The target is a bacterial MaoC-like domain-containing protein.

Target sequence: MIQAEDRKFVSLRIGEIASFERTIRADDVRAFADLSGDYSPLHMDDDYARSTQFGDRLVHGMFLGSLVSRLVGMHMPGKHALLMKESLEFKKPVRIGDTVRIEGEIMIASPSTHIIELDIRLYAENMLVATGRVHVQVRDE

Starting nanobody, numbered sequentially along the chain: QVQLQESGGGLVQAGGSLRLSCAASGSVSSLSRMGWYRQAPGKQREFVAISKPGIIAYAGSVKGRFTISRDNAKNTVYLQMNSLEPEDTAVYYCNVEDKDQEYWGQGTQVTVSA

The two are predicted to dock like this:
């Protein structure tokens, strides 16, 4: 059983980075489609995707967005997190078989609200493939 | 295009020190992000330290023991590792990100014996 980090607001520091990696498997893309209902042929149909400029199926952008939820809820700050806002910009496509590395860096920490803002960077195939920002309230109790 | 040459790894007793160096060949801007990651057997690669303009950051497990520094004139990043513990045993990778492109070194083994 995986345990979420137990970070309190007072322990969090501007500049702190959390990260993890995930290799994207075909089963992951299928599971996300099943969960979300997003069976778009760009993600799910080999023949269609092969005919596009991308040449193969692409991983859902929002599946990558779900990995940011893991960063916040499990790694930094972990169990006390309430994700309030997530914005993402997708810069390059991600394919089945790619290993995605997700990093979050604390840029702002507000003592009056206990909200932190993390800069989000996703890498695959040695390229920055997505960037973003999240706002997370760190609950005290 | 950019190649990274790591040095300084090896075997050391617990409590000892090592200094890793990574020289980048080619054109790397002063705005680039340089850092270190490590991978222990059976574990995912994890962040160790990073240096970029205005920011130096460390993994919690190494803060206070490791120091990253950077010589922009030589395109070189260093990792001074003090008070080494067996848990620090890993392959240490140099990492550079410049203009949305990421580069990795081949890795250097650090082994800390009890």
């Amino acid at each position: 059983m995986i345990q979420a980090e137990d970070r309190k607001f007072v322990s969090l520091r501007i500049g702190e980075i959390a990260s993890f990696e995930r290799t994207i498997r075909a089963d992951d893309v299928r599971a996300f489609a099943d969960l979300s209902g997003d069976y778009s042929p760009l993600h799910m149909d080999d023949d269609y995707a092969r005919s596009t400029q991308f040449g193969d199926r692409l991983v859902h952008g929002m599946f990558l967005g779900s990995l940011v939820s893991r960063l916040v809820g499990m790694h930094m700050p972990g169990k006390h997190a309430l994700l309030m806002k997530e914005s993402l910009e997708f810069k390059k496509p991600v394919r089945i078989g790619d290993t995605v590395r997700i990093e979050g860096e604390i840029m702002i920490a507000s003592p009056s609200t206990h909200i932190i803002e993390l800069d989000i960077r996703l890498y695959a195939e040695n390229m920055l493939v997505a960037t973003g920002r999240v706002h997370v309230q760190v609950r005290d109790e | 295009q950019v190649q990274l040459q790591e040095s300084g790894g090896g075997l050391v007793q617990a409590g000892g020190s090592l200094r890793l160096s990574c020289a980048a060949s080619g054109s790397v801007s002063s705005l680039s992000r340089m850092g270190w990651y490590r991978q222990a057997p059976g574990k995912q690669r994890e962040f160790v330290a990073i240096s970029k303009p205005g920011i130096i950051a460390y993994a919690g497990s190494v803060k206070g023991r490791f120091t990253i520094s950077r010589d922009n004139a030589k395109n070189t990043v260093y990792l001074q590792m003090n008070s080494l513990e067996p848990e620090d045993t890993a392959v240490y990778y140099c990492n550079v990100e410049d203009k949305d492109q990421e580069y990795w070194g081949q890795g250097t083994q650090v082994t800390v014996s009890a």

All structures and binding effects described here are computed rather than measured.

Against the starting design, the variant with Y58S and D98N likely wins on binding. In CDR2, Y58 has no lasting contact, while the smaller serine just grazes target E16. Position 98 in CDR3 makes no steady contact either way. Elsewhere, binder Q101 settles against target M127, and binder R33 loses its hydrogen bond to target Y123. These shifts do not clearly explain the gain, and neither mutation can be credited alone. Both enter the baseline, the best design so far.

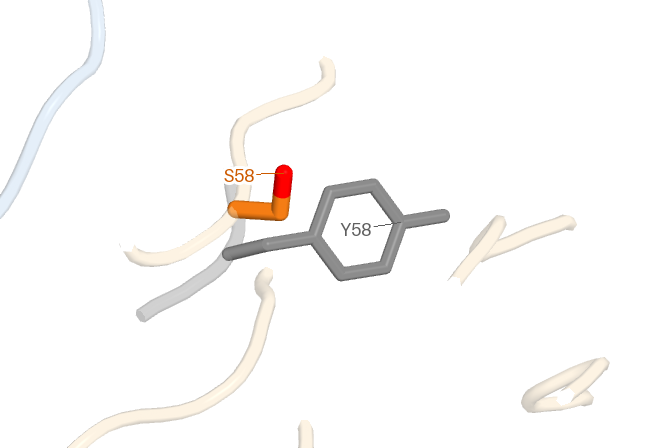
Y58S, with no target residue near enough to draw; close-ups show old side chains in gray, new ones in orange and any target residues in blue. Each close-up shows one of several predicted models, with close polar atoms joined by dashes; the text follows the consensus of the predictions, so the two can differ.

The S58G variant, built from that baseline, is predicted to bind neither more strongly nor more weakly. Glycine gives up the faint touch on target E16, which suggests that this contact contributes little. S58 stays.

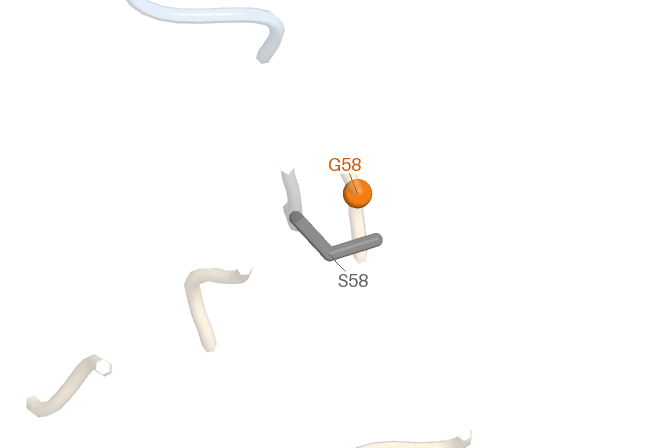
S58G, with no target residue close enough to show.

Carrying R33L and D100M, the binder is expected to interact far more weakly than the baseline. R33 in CDR1 normally forms a salt bridge with target E103, though it lies near the like charge of target R121. D100 in CDR3 pairs with target K91 and rests on target L128, sharing a backbone hydrogen bond with it. The variant cannot be placed reliably, so its contacts are unknown. Losing the charge pairs is a plausible cause, and both mutations are dropped.

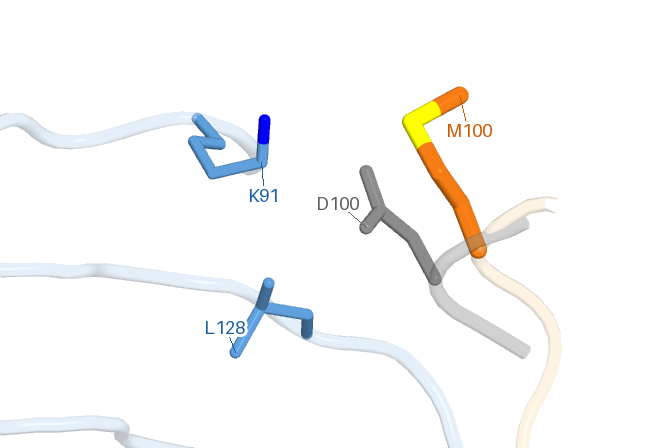
D100M laid onto the earlier pose, with target K91 and L128.

The E102S variant's affinity is estimated to be higher than the baseline's. In CDR3, a salt bridge to target R101 becomes a hydrogen bond, while contact with target Y123 and the backbone bond to target N126 persist. Binder E97 also switches its salt bridge from target R121 to R101, ending up near target E103. A small, neutral hydroxyl may fit beside R101 and Y123 more easily than glutamate does. E102S is carried forward.

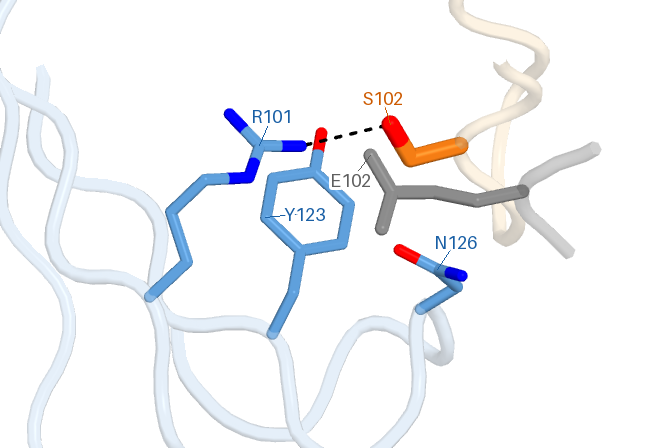
E102S beside target R101, Y123 and N126.

Once E97N and S102L are made, the modelled interaction stays about as strong as in the baseline. N97 keeps the hydrogen bond to target Y123 but sheds both the attraction to target R101 and the repulsion from target E103. L102 cannot hydrogen-bond to R101 and lies against target Y123 and N126. Gains and losses may cancel, and the baseline is unchanged.

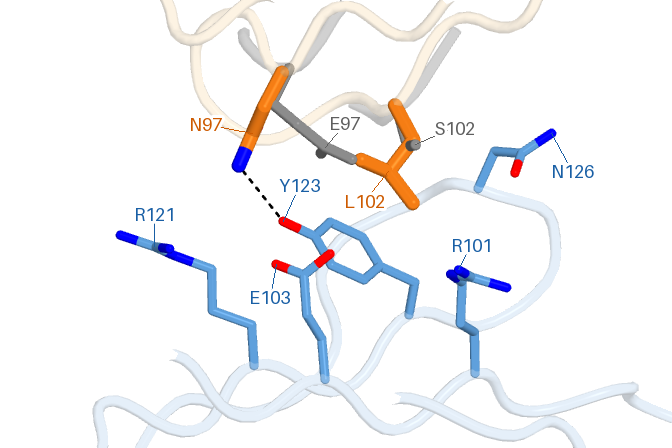
E97N and S102L among target R101, E103, R121, Y123 and N126.

With E97L applied, binding is predicted to be enhanced. This CDR3 position gives up its salt bridge to target R101 and hydrogen bond to target Y123, but no longer holds a negative charge near target E103. Leucine instead leans on target R121, whose long side chain offers nonpolar surface, and binder I55 gains contact with target I14. The new packing and relief of repulsion probably outweigh the lost polar bonds. E97L joins the baseline.

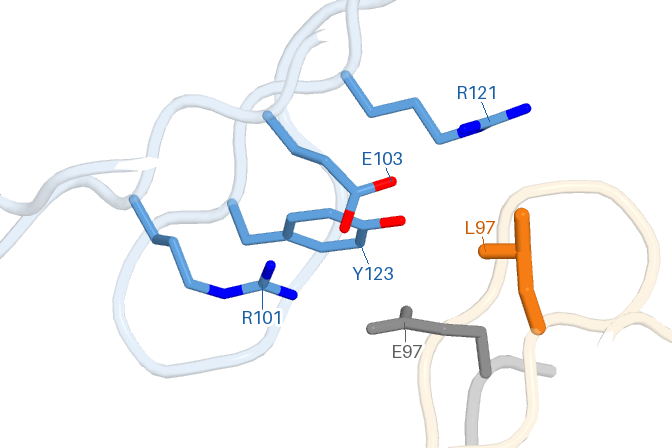
E97L with target R101, E103, R121 and Y123.

Against this baseline, S102T likely loses heavily on binding. Threonine still touches target Y123 and makes a backbone bond to target N126, but the hydrogen bond to target R101 disappears. So does the salt bridge that binder D100 makes with target R121 in the current baseline. The extra methyl group may push CDR3 into a less favorable position, and serine is retained.

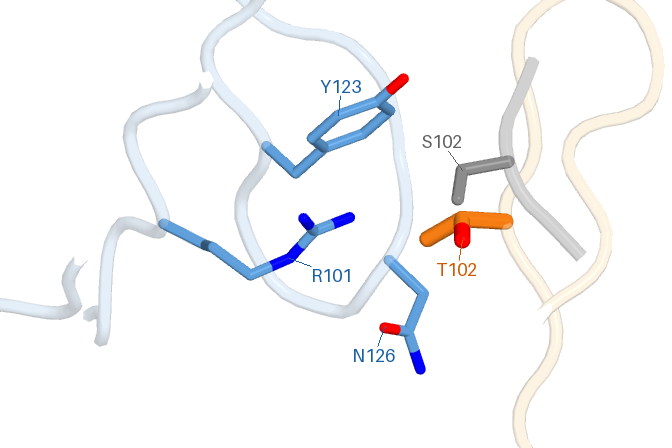
S102T beside target R101, Y123 and N126.

The variant with R33L and I55S is computed to be a much weaker binder than the baseline. The mutations remove R33's salt bridges to target E103 and E105 and the CDR2 side chain that covers target I14. No dependable pose emerges. Leaving those glutamates without the arginine is probably costly, though I55S may contribute too. Neither is kept.

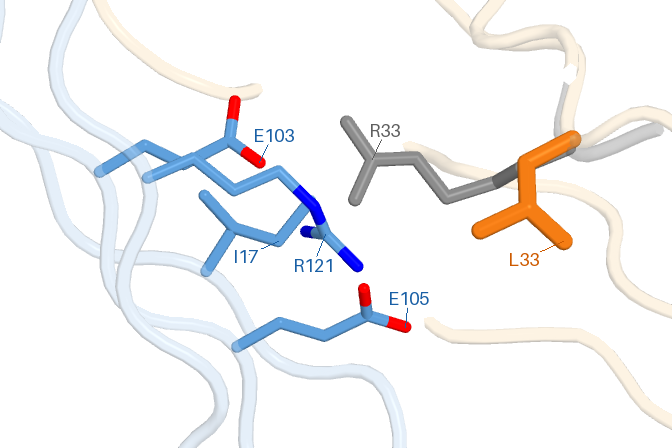
R33L laid onto the earlier pose, with target I17, E103, E105 and R121.

Carrying D100A, the binder forms a weaker predicted interaction than the baseline. Alanine preserves the backbone hydrogen bond to target Y123 but loses both the salt bridge and the packing against target R121. With no other contacts changing, the aspartate side chain itself appears useful, and it stays.

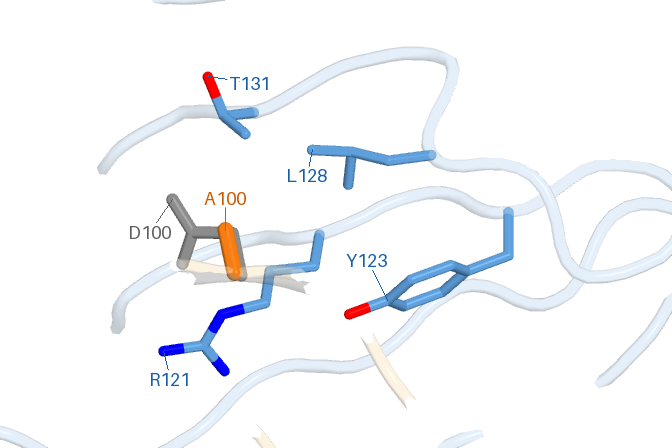
D100A with target R121, Y123, L128 and T131.

The I50Q variant's affinity is estimated to be lower than the baseline's. In CDR2, isoleucine sits against target G15, whereas glutamine hydrogen-bonds to that residue's backbone and to target E105. Meanwhile, binder R33 loses its salt bridge to E105, and binder I55 leaves target I14. The new bonds seemingly fail to repay these losses and the cost of taking an amide out of water. I50 remains.

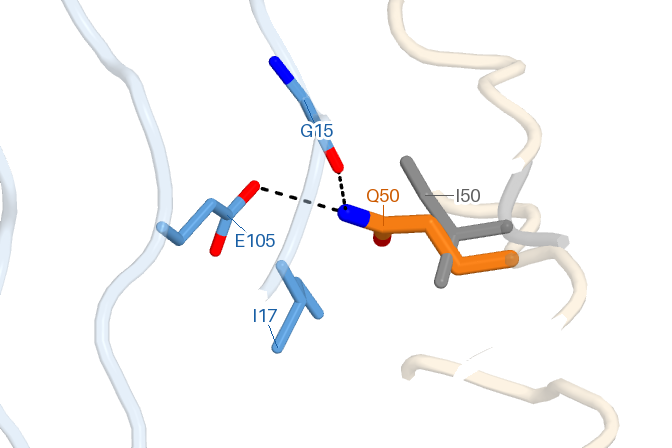
I50Q near target G15, I17 and E105.

Once S102D is made, the modelled interaction is severely undermined. Aspartate turns the hydrogen bond with target R101 into a salt bridge and still meets target Y123, while binder D100 loses its packing against target R121. The contacts hardly explain so large a drop, although a partly buried carboxylate may be costly here. The mutation is discarded.

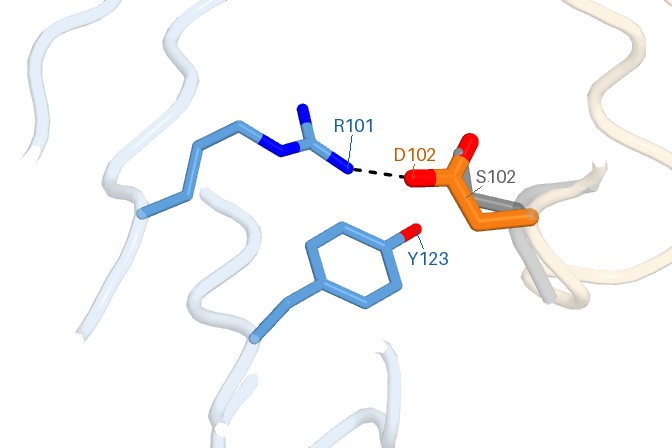
S102D beside target R101 and Y123.

With L97I and D100S applied, binding is expected to be greatly reduced. Both positions let go of target R121: I97 lies against target Y123, and S100 makes a backbone bond with target L128. Binder R33 also loses target E105, and binder I55 loses target I14. Releasing R121 is a plausible cause, consistent with D100A, but the isoleucine's share is unknown. The baseline stands.

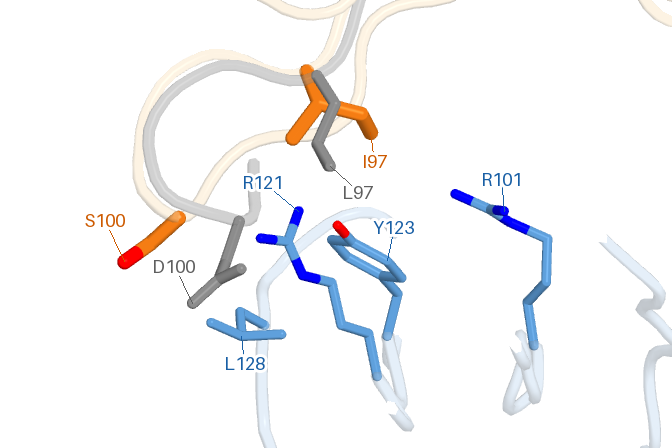
L97I and D100S, with the old binder laid onto the new pose beside target R101, R121, Y123 and L128.

Against the baseline, S58K likely loses on binding by a wide margin. Serine only brushes target E16, and lysine finds no stable partner. Since glycine loses the same contact without evident harm in an earlier baseline, the contacts do not account for this result. S58 is kept.

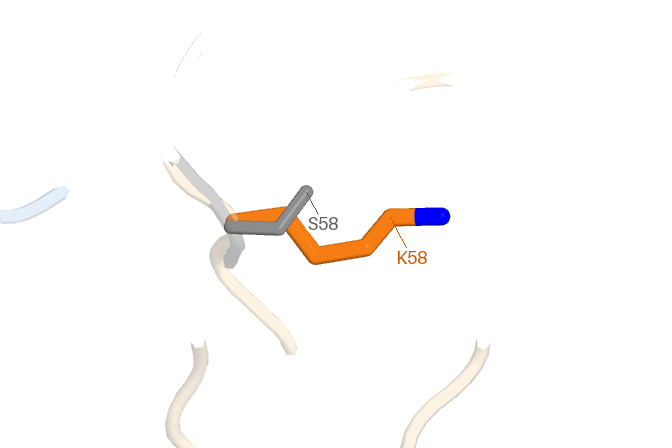
S58K, with the old binder laid onto the new pose and no target residue near enough to draw.

The S102F variant is predicted to bind far more weakly than the baseline. The ring spreads across target R101, E103 and Y123 but cannot replace serine's hydrogen bond to R101. Binder D100 also loses its packing against target R121 and its backbone bond to Y123, suggesting that the added bulk displaces the loop. Serine stays.

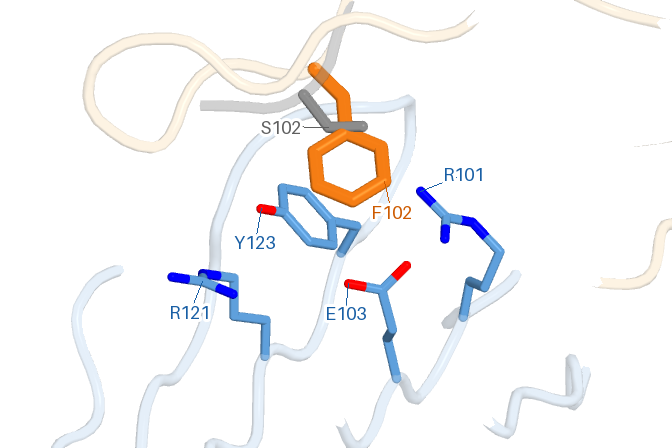
S102F among target R101, E103, R121 and Y123.

Carrying R33L and S58N, the binder has a much weaker computed interaction than the baseline. Leucine cannot reproduce the salt bridges to target E103 and E105, and asparagine replaces a serine that only skims target E16. The pose is too uncertain to read new contacts, as in every variant containing R33L. That points to the arginine, although it is never changed alone. Neither mutation is adopted.

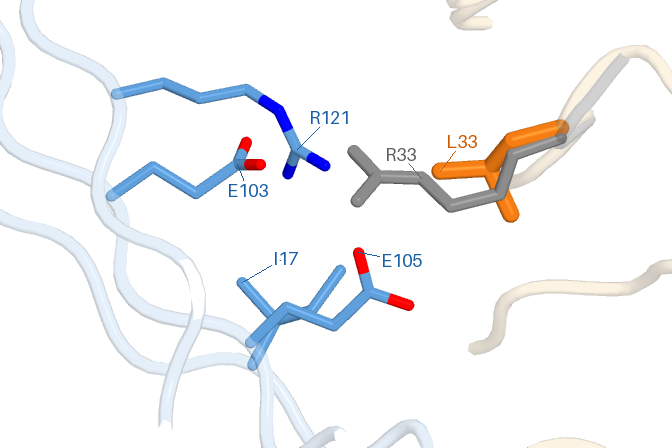
R33L superimposed on the earlier pose, with target I17, E103, E105 and R121.

The best design overall carries Y58S, E97L, D98N and E102S. Its interface is confidently modelled, and it is predicted to bind far better than the starting nanobody.

Final sequence: QVQLQESGGGLVQAGGSLRLSCAASGSVSSLSRMGWYRQAPGKQREFVAISKPGIIASAGSVKGRFTISRDNAKNTVYLQMNSLEPEDTAVYYCNVLNKDQSYWGQGTQVTVSA

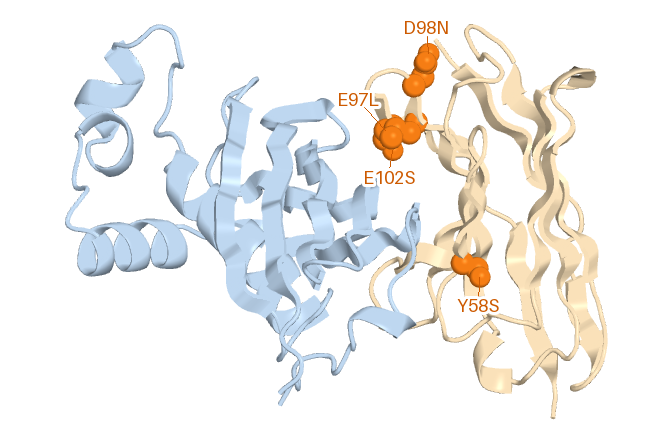
The final complex, with the target pale blue, the binder pale orange and side chains that differ from the start as orange spheres.

Against this target, the predictions favor a binder that complements the neighboring acidic and basic patches on its strands. Target E103 and E105 call for positive side chains, supplied by binder R33 and K52. Target R121 suits leucine at binder position 97 alongside aspartate at 100, while target R101 and Y123 are best served by a small, neutral serine at 102. Nonpolar binder residues F47, I50, I55 and A57 cover the target from I14 to I17, although only I50 is tested alone. At binder position 58, a small serine or glycine appears sufficient.

The predictions argue against replacing R33 with leucine, removing the acid at 100, or placing glutamine at 50, lysine at 58, or threonine, aspartate or phenylalanine at 102. An added hydrogen bond or salt bridge is no guarantee of better predicted binding here, especially when neighboring contacts are lost with it.